Interviewer: The target is a tail fiber assembly protein from Enterobacteriaceae: MKNFQNFKISTDLTPVQEDLKASFNIEFCEDDQGIDWYHRRAQFAEDTLKFTYDHSGRIIAASSDATMLRPVNLSVAEINMSDVPEAFNGESGEWLFSQGKIIPVPVDALAVATQRRDSEMALASARINSLAEAQDDGDITSEELAELAAWRIYRTALRRLDISTAPEIIWPERP

The starting minibinder is: MKTLKEEIREALKEYRKLKREYRESGKYEYGKQSDEFKEIKKKLRELLEEYINLKSGGKVSFKQVAFIF

Folding the sequences together gives this model.
């Protein structure tokens, strides 16, 4: 399995390459071993997935045909089709190339849980404020008063929720 | 009558157009290339091999430059 790292624009071109650049606007780039992209892409196996990845390992683009890839400022590797995760969709930035494998970018469970708690807090506060205004105006039904109490319990449960256990969180139920 | 350079420029324009259209079709697709795209890649390879041979007097082969558009 080939893995060619850190392509950059080539600056020391051969006379033929200079002519191709000048005549046809063809750009050349080379990996960290100084070998140009066009030689490197011919070295890939035909029946593999080729993909570009950045310095953090995030996959940027993938194709069975390496000529579809743009390697500049990226690395390019191949992997057997049998080793491609079944869920792999090729979406830029959703996947990592790590230790010879394609894996999903880990979900930041704490960030997701924080966003959910903050969203639910805002929703609960909005409903509580509406019902509390009706109560202050003397315009609240017994059903609405029970709802107000339930939303206050719910908001308190959210405020006291330990989200540091994400993603294993027992979320309170909305009233 | 078209020169070799003009033929290469026209083929490159068509190649770049088809490549852009393929990328804009949205999904990464294993082995799914149109016959049109395969034909333009072959034409470009043949034209560039001829050009490189002429410019180098046969001293530089396509494999030594190893690019395909």
């Amino acid at each position: 399995m080939k893995n060619f790292q850190n392509f950059k624009i080539s600056t020391d071109l051969t006379p033929v390459q200079e002519d191709l650049k000048a005549s046809f606007n063809i750009e050349f780039c080379e990996d960290d071993q100084g070998i140009d992209w066009y030689h490197r892409r011919a070295q890939f196996a035909e029946d593999t997935l080729k993909f570009t990845y950045d310095h953090s390992g995030r996959i940027i683009a993938a194709s069975s045909d390496a000529t579809m890839l743009r390697p500049v400022n990226l690395s390019v590797a191949e992997i057997n089709m049998s080793d491609v995760p079944e869920a792999f969709n090729g979406e830029s930035g959703e996947w990592l190339f790590s230790q010879g494998k394609i894996i999903p970018v880990p979900v930041d469970a704490l960030a997701v849980a924080t966003q959910r708690r903050d969203s639910e807090m805002a929703l609960a506060s909005a409903r509580i404020n509406s019902l509390a205004e009706a109560q202050d105006d003397g315009d609240i039904t017994s059903e609405e008063l029970a709802e107000l109490a339930a939303w206050r319990i719910y908001r308190t449960a959210l405020r006291r929720l330990d989200i540091s256990t994400a993603p294993e969180i027992i979320w309170p139920e909305r009233p | 009558m078209k020169t070799l350079k003009e033929e290469i420029r026209e083929a490159l324009k068509e190649y770049r157009k088809l490549k852009r259209e393929y990328r804009e079709s949205g999904k990464y697709e294993y082995g799914k290339q149109s016959d049109e795209f395969k034909e333009i890649k072959k034409k470009l390879r043949e034209l560039l091999e001829e050009y490189i041979n002429l410019k180098s007097g046969g001293k530089v082969s396509f494999k030594q430059v190893a690019f395909i558009f």

Where do they meet?

Designer: The binder's helices cover target L20, F24 and I26, its middle loop reaches target S64, D65 and M81, and its tail runs past target F28, Y38 and H39. Every structure and binding effect here is computed, not measured.

Interviewer: With that design as the baseline, what does F67V do?

Designer: Predicted binding is essentially unchanged. The tail's phenylalanine rests on target I26 and Y38, whereas valine only grazes its neighbors. New contacts from binder V65 to target V16 and Q17 may compensate.

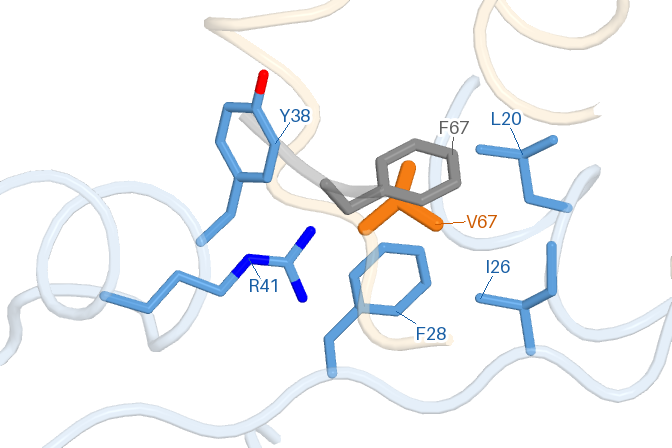
F67V near target I26, F28 and Y38, with the old side chain gray, the new one orange and target residues blue. The close-ups each come from a single predicted structure, whose polar contacts are dashed; the discussion ignores those that don't recur across predictions.

Interviewer: What about Y15T+R23E+K41N+I52Y?

Designer: Computed binding goes down. Binder E23 turns a like-charge encounter with target R70 into a salt bridge, but N41 gives up the bridge to target D65. The pose shifts, and binder Y51 stops packing against target D19 and L20. No single replacement can be blamed.

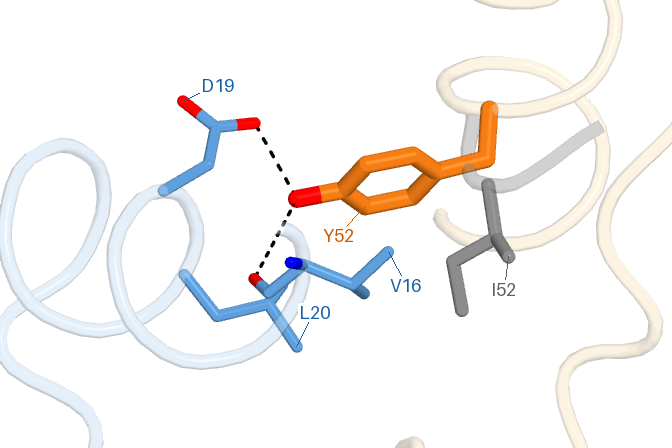
I52Y beside target V16, D19 and L20.

Interviewer: And F69V, at the tail's tip?

Designer: Predicted binding holds steady. Both side chains lie against target I26, so the ring seems dispensable.

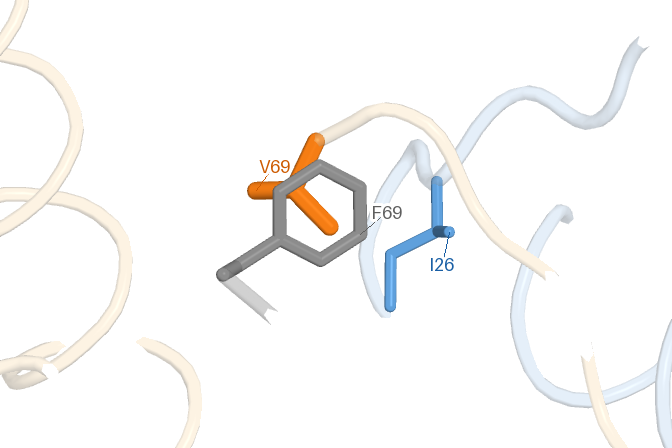
F69V at target I26, with the old binder superimposed on the new pose.

Interviewer: How does L12H+Y30E+Y51D+K63H fare?

Designer: Predicted binding is far weaker, with no reliable pose. In the baseline, binder L12 and Y51 cover target F24, and Y30 lies against target S64 and M81. Placing charges against oily surfaces could be costly, but this mutant doesn't separate the causes.

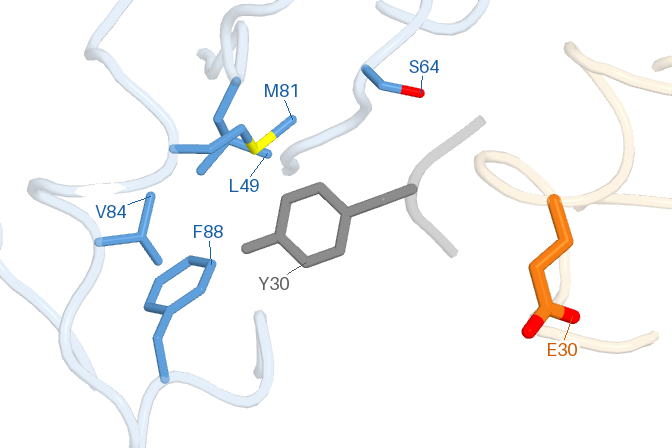
Y30E modelled on the earlier pose, near target L49, M81 and F88.

Interviewer: What happens with Q64E?

Designer: The predicted effect is neutral. This tail glutamine only brushes target H39 and glutamate finds no lasting partner, so little seems at stake.

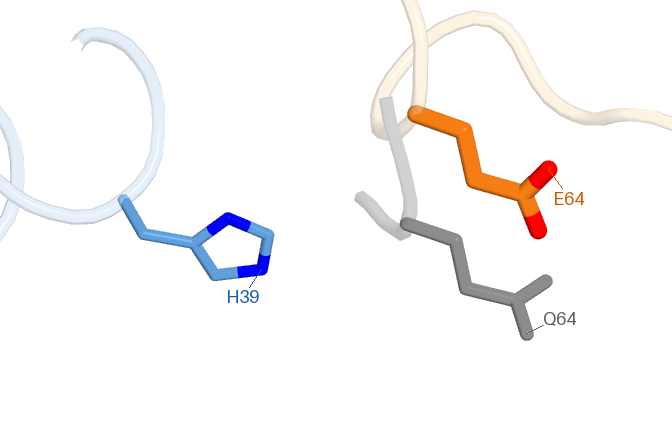
Q64E near target H39.

Interviewer: And I8E, in the first helix?

Designer: Computed binding drops sharply. Isoleucine packs against target F24, while glutamate makes no stable contact. The pose moves, and binder I52 leaves target V16. A carboxylate is costly to strip of water, which probably makes it a poor partner for that ring.

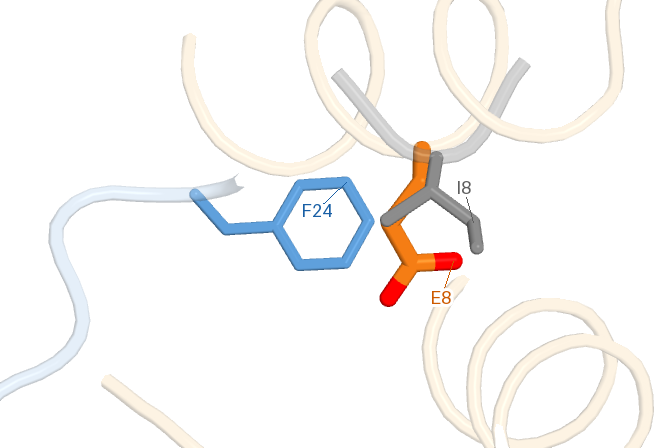
I8E beside target F24.

Interviewer: What does R9G+L12R+Y22L+Y51I give?

Designer: Predicted binding is greatly reduced, and the binder has no dependable placement. Three of the original residues touch target F24. Binder R9 also hydrogen-bonds to the target's S23 backbone, and Y51 to target D19, bonds that the new side chains cannot make. Any of the replacements could contribute.

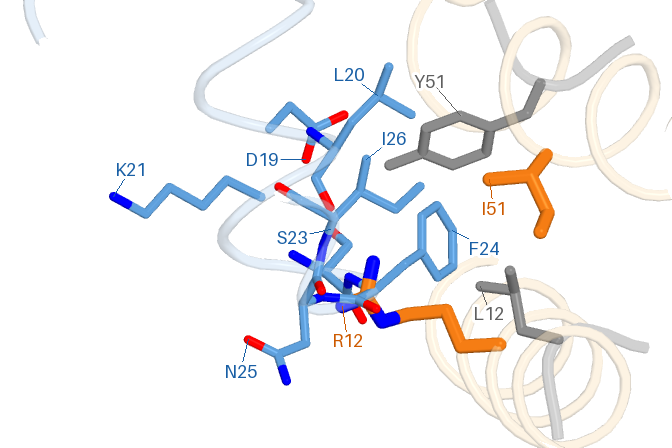
Y51I and L12R modelled on the earlier pose, near target D19, L20, F24 and I26.

Interviewer: How about L18F+K27L+G31M+D35E?

Designer: Computed binding stays level. Binder positions 18, 27 and 35 have no persistent target contact before or after. In the middle loop, M31 trades glycine's backbone bond to target S64 for packing against target S63.

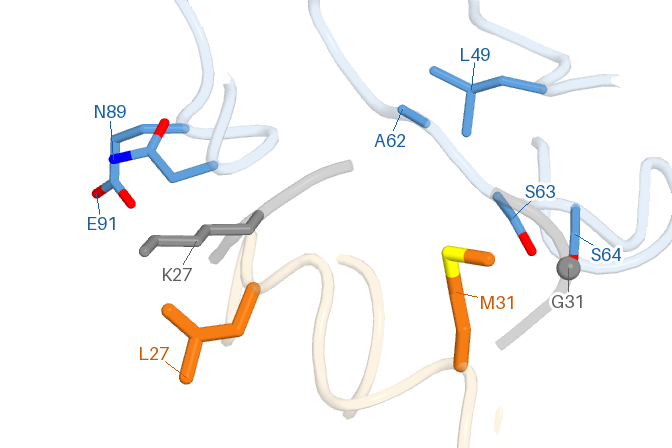
G31M and K27L near target S63, S64 and N89, with the old binder superimposed on the new pose.

Interviewer: And K5S+G31S+Q33M+K63R?

Designer: Predicted binding is about the same. Binder S5 still touches target F24, and M33 still touches target D65. Hydrogen bonds from binder positions 31, 33 and 63 disappear, suggesting they aren't essential in this setting.

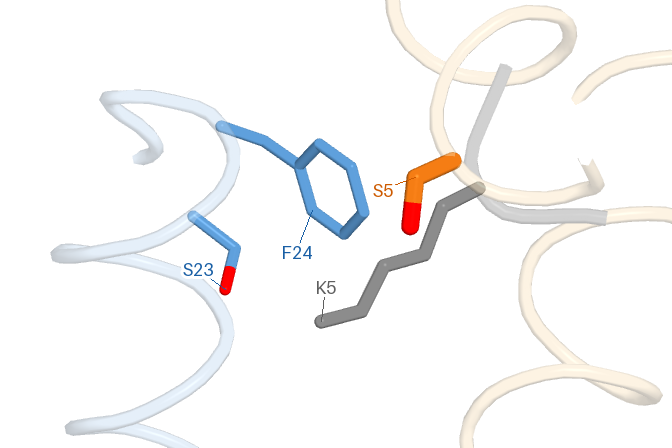
K5S beside target S23 and F24.

Interviewer: What comes of L12S+K41Y+K63E+I68S?

Designer: Predicted binding is stronger, and this mutant becomes the baseline. In the tail, S68 goes from isoleucine's light touch on target Y38 to packing against target W37 and hydrogen-bonding to the target's C29 backbone. Binder E63 leaves target H39 for Y38. In the second helix, Y41 exchanges lysine's bonds to target D65 and T67 for a hydrogen bond to target R41. Binder S12 gives up leucine's packing against target F24 and I26. A better seated tail may explain the gain, but the credit belongs to the set.

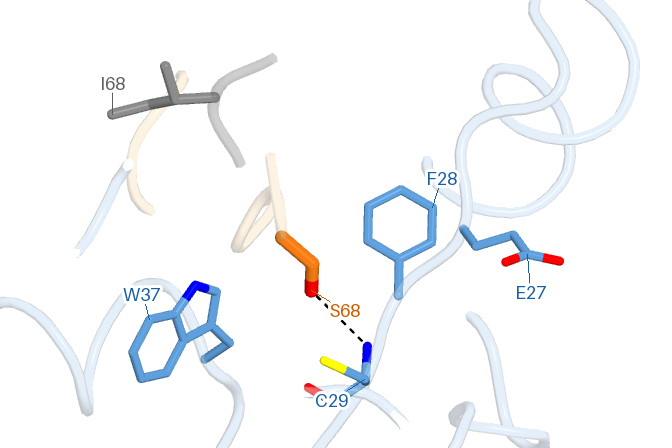
I68S near target C29 and W37, with the old binder superimposed on the new pose.

Interviewer: On that baseline, what does K27P do?

Designer: Predicted binding hardly moves. The loop lysine has no regular partner, and proline's new contact with target N89 apparently adds little.

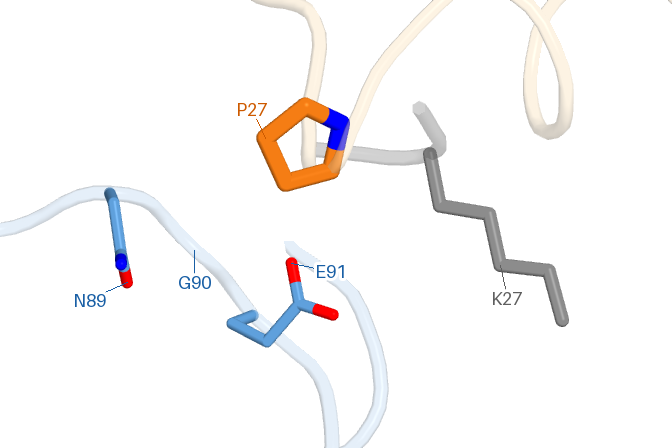
K27P near target N89, with the old binder superimposed on the new pose.

Interviewer: And E63L?

Designer: The predicted effect is negative. Both residues pack against target Y38, and the mutant even gains a salt bridge from binder K55 to target D19. The contacts don't explain the loss.

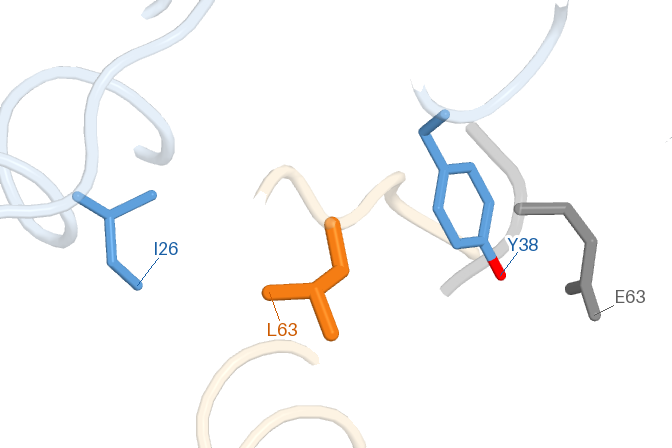
E63L near target I26 and Y38, with the old binder superimposed on the new pose.

Interviewer: What about V65I?

Designer: Predicted binding is weaker. Isoleucine keeps the contact with target F28 and adds target V16, but valine's backbone bond to target Q17 is gone. Binder E63 also leaves target Y38, and F69 loses a backbone bond to target R41. One extra carbon may be enough to unseat the tail.

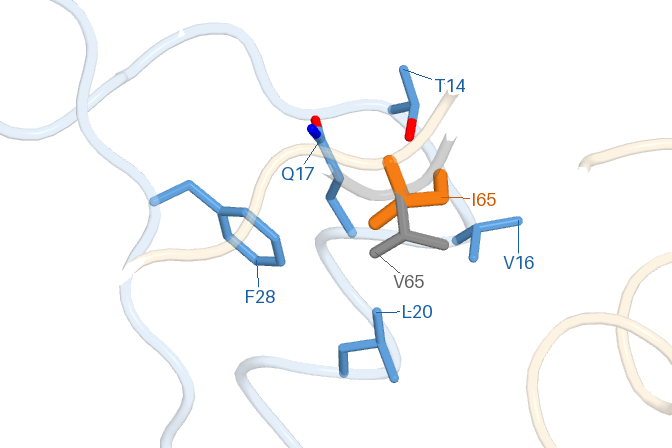
V65I among target V16, Q17 and F28.

Interviewer: How does R16D fare?

Designer: Computed binding is roughly unchanged. From the first helix, arginine hydrogen-bonds to the target backbone at F24 and N25, while aspartate holds on to nothing. Those bonds may be worth little more than bonds to water.

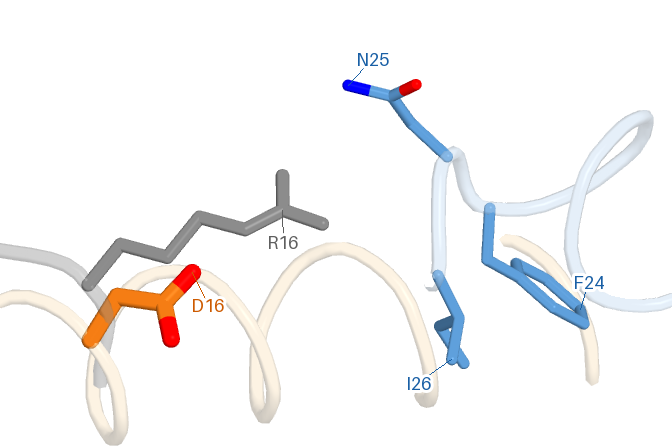
R16D near target F24, N25 and I26.

Interviewer: And K5Q+E29F+Q33E+V60A?

Designer: Predicted binding is reduced. Binder F29 gains a contact with target E91, and E33 switches hydrogen bonds from target D65 and T67 to S63 and S64, while staying against the like-charged D65. The tail loses contacts with target Q17, L20 and Y38. Either repulsion or a loosened tail could be responsible.

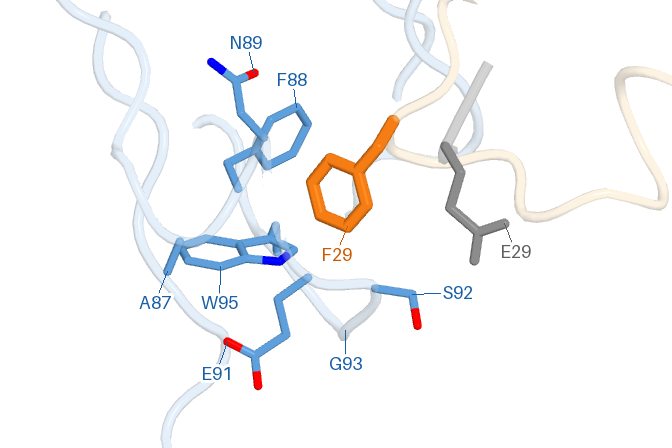
E29F near target N89 and E91.

Interviewer: What does F67V do on this baseline?

Designer: Computed binding goes up, so the replacement is kept. Phenylalanine touches target L20 and I26 here, whereas valine nestles against I26 and F28. Binder I52 now reaches target L20, and binder L48 reaches target F24, so the smaller side chain may let the second helix settle. The same replacement was neutral earlier, so its value depends on the surrounding sequence.

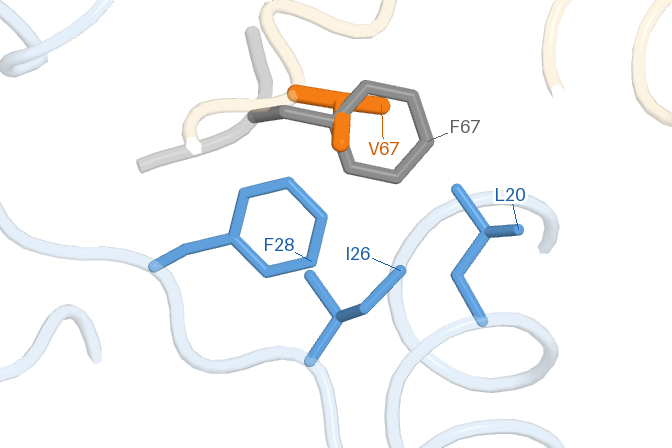
F67V among target L20, I26 and F28.

Interviewer: And I8R+Y30F+V65L+S68Q?

Designer: Predicted binding is much weaker, and no convincing pose emerges. The replacements alter binder contacts with target F24 at position 8, L49, M81 and F88 at 30, V16 and F28 at 65, and W37 and Y38 at 68. A charge at 8 and extra bulk at 65 echo earlier losses, though neither is isolated here.

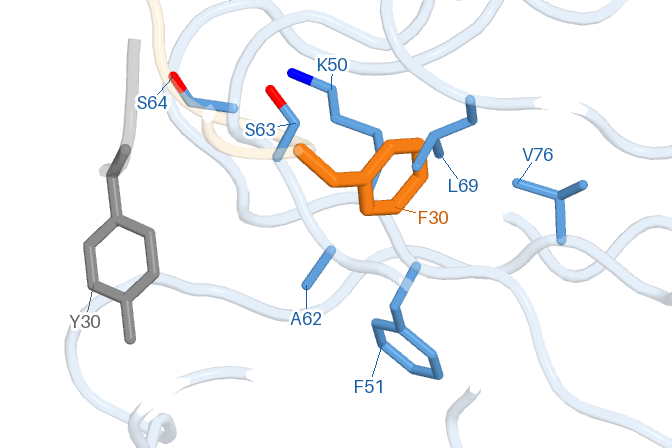
Y30F modelled on the earlier pose, near target A62, S64 and L69.

Interviewer: Which design comes out best overall?

Designer: The one carrying L12S+K41Y+K63E+F67V+I68S. Its predicted binding is far stronger than the starting design's, and its interface is modelled with confidence: MKTLKEEIREASKEYRKLKREYRESGKYEYGKQSDEFKEIYKKLRELLEEYINLKSGGKVSFEQVAVSF

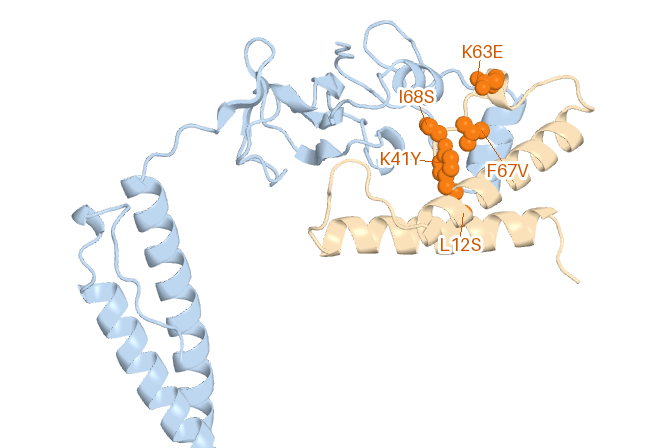
The final complex, with the target pale blue, the binder pale orange and side chains that differ from the start as orange spheres.

Interviewer: So what does this target want from a binder?

Designer: The predictions favor nonpolar cover for the target's V16, L20, F24 and I26, supplied by binder I8, L48, Y51 and I52. Binder Y51 also hydrogen-bonds to target D19, and Y30 lies across target L49, M81 and F88. Both tyrosines look worth keeping, although neither is replaced alone.

In the tail, they favor compact valines at binder 65 and 67 against target F28, and glutamate over leucine at 63, where it ends up hydrogen-bonding to target Y38. Binder S68 against target W37 and Y38, and Y41 against target R41, belong to a favorable combination. Binder positions 16, 27, 64 and 69 tolerate the replacements tried.

The predictions argue against a charge at binder position 8, facing target F24, and against extra bulk at 65. They also caution against adding a contact at the expense of the tail's fit.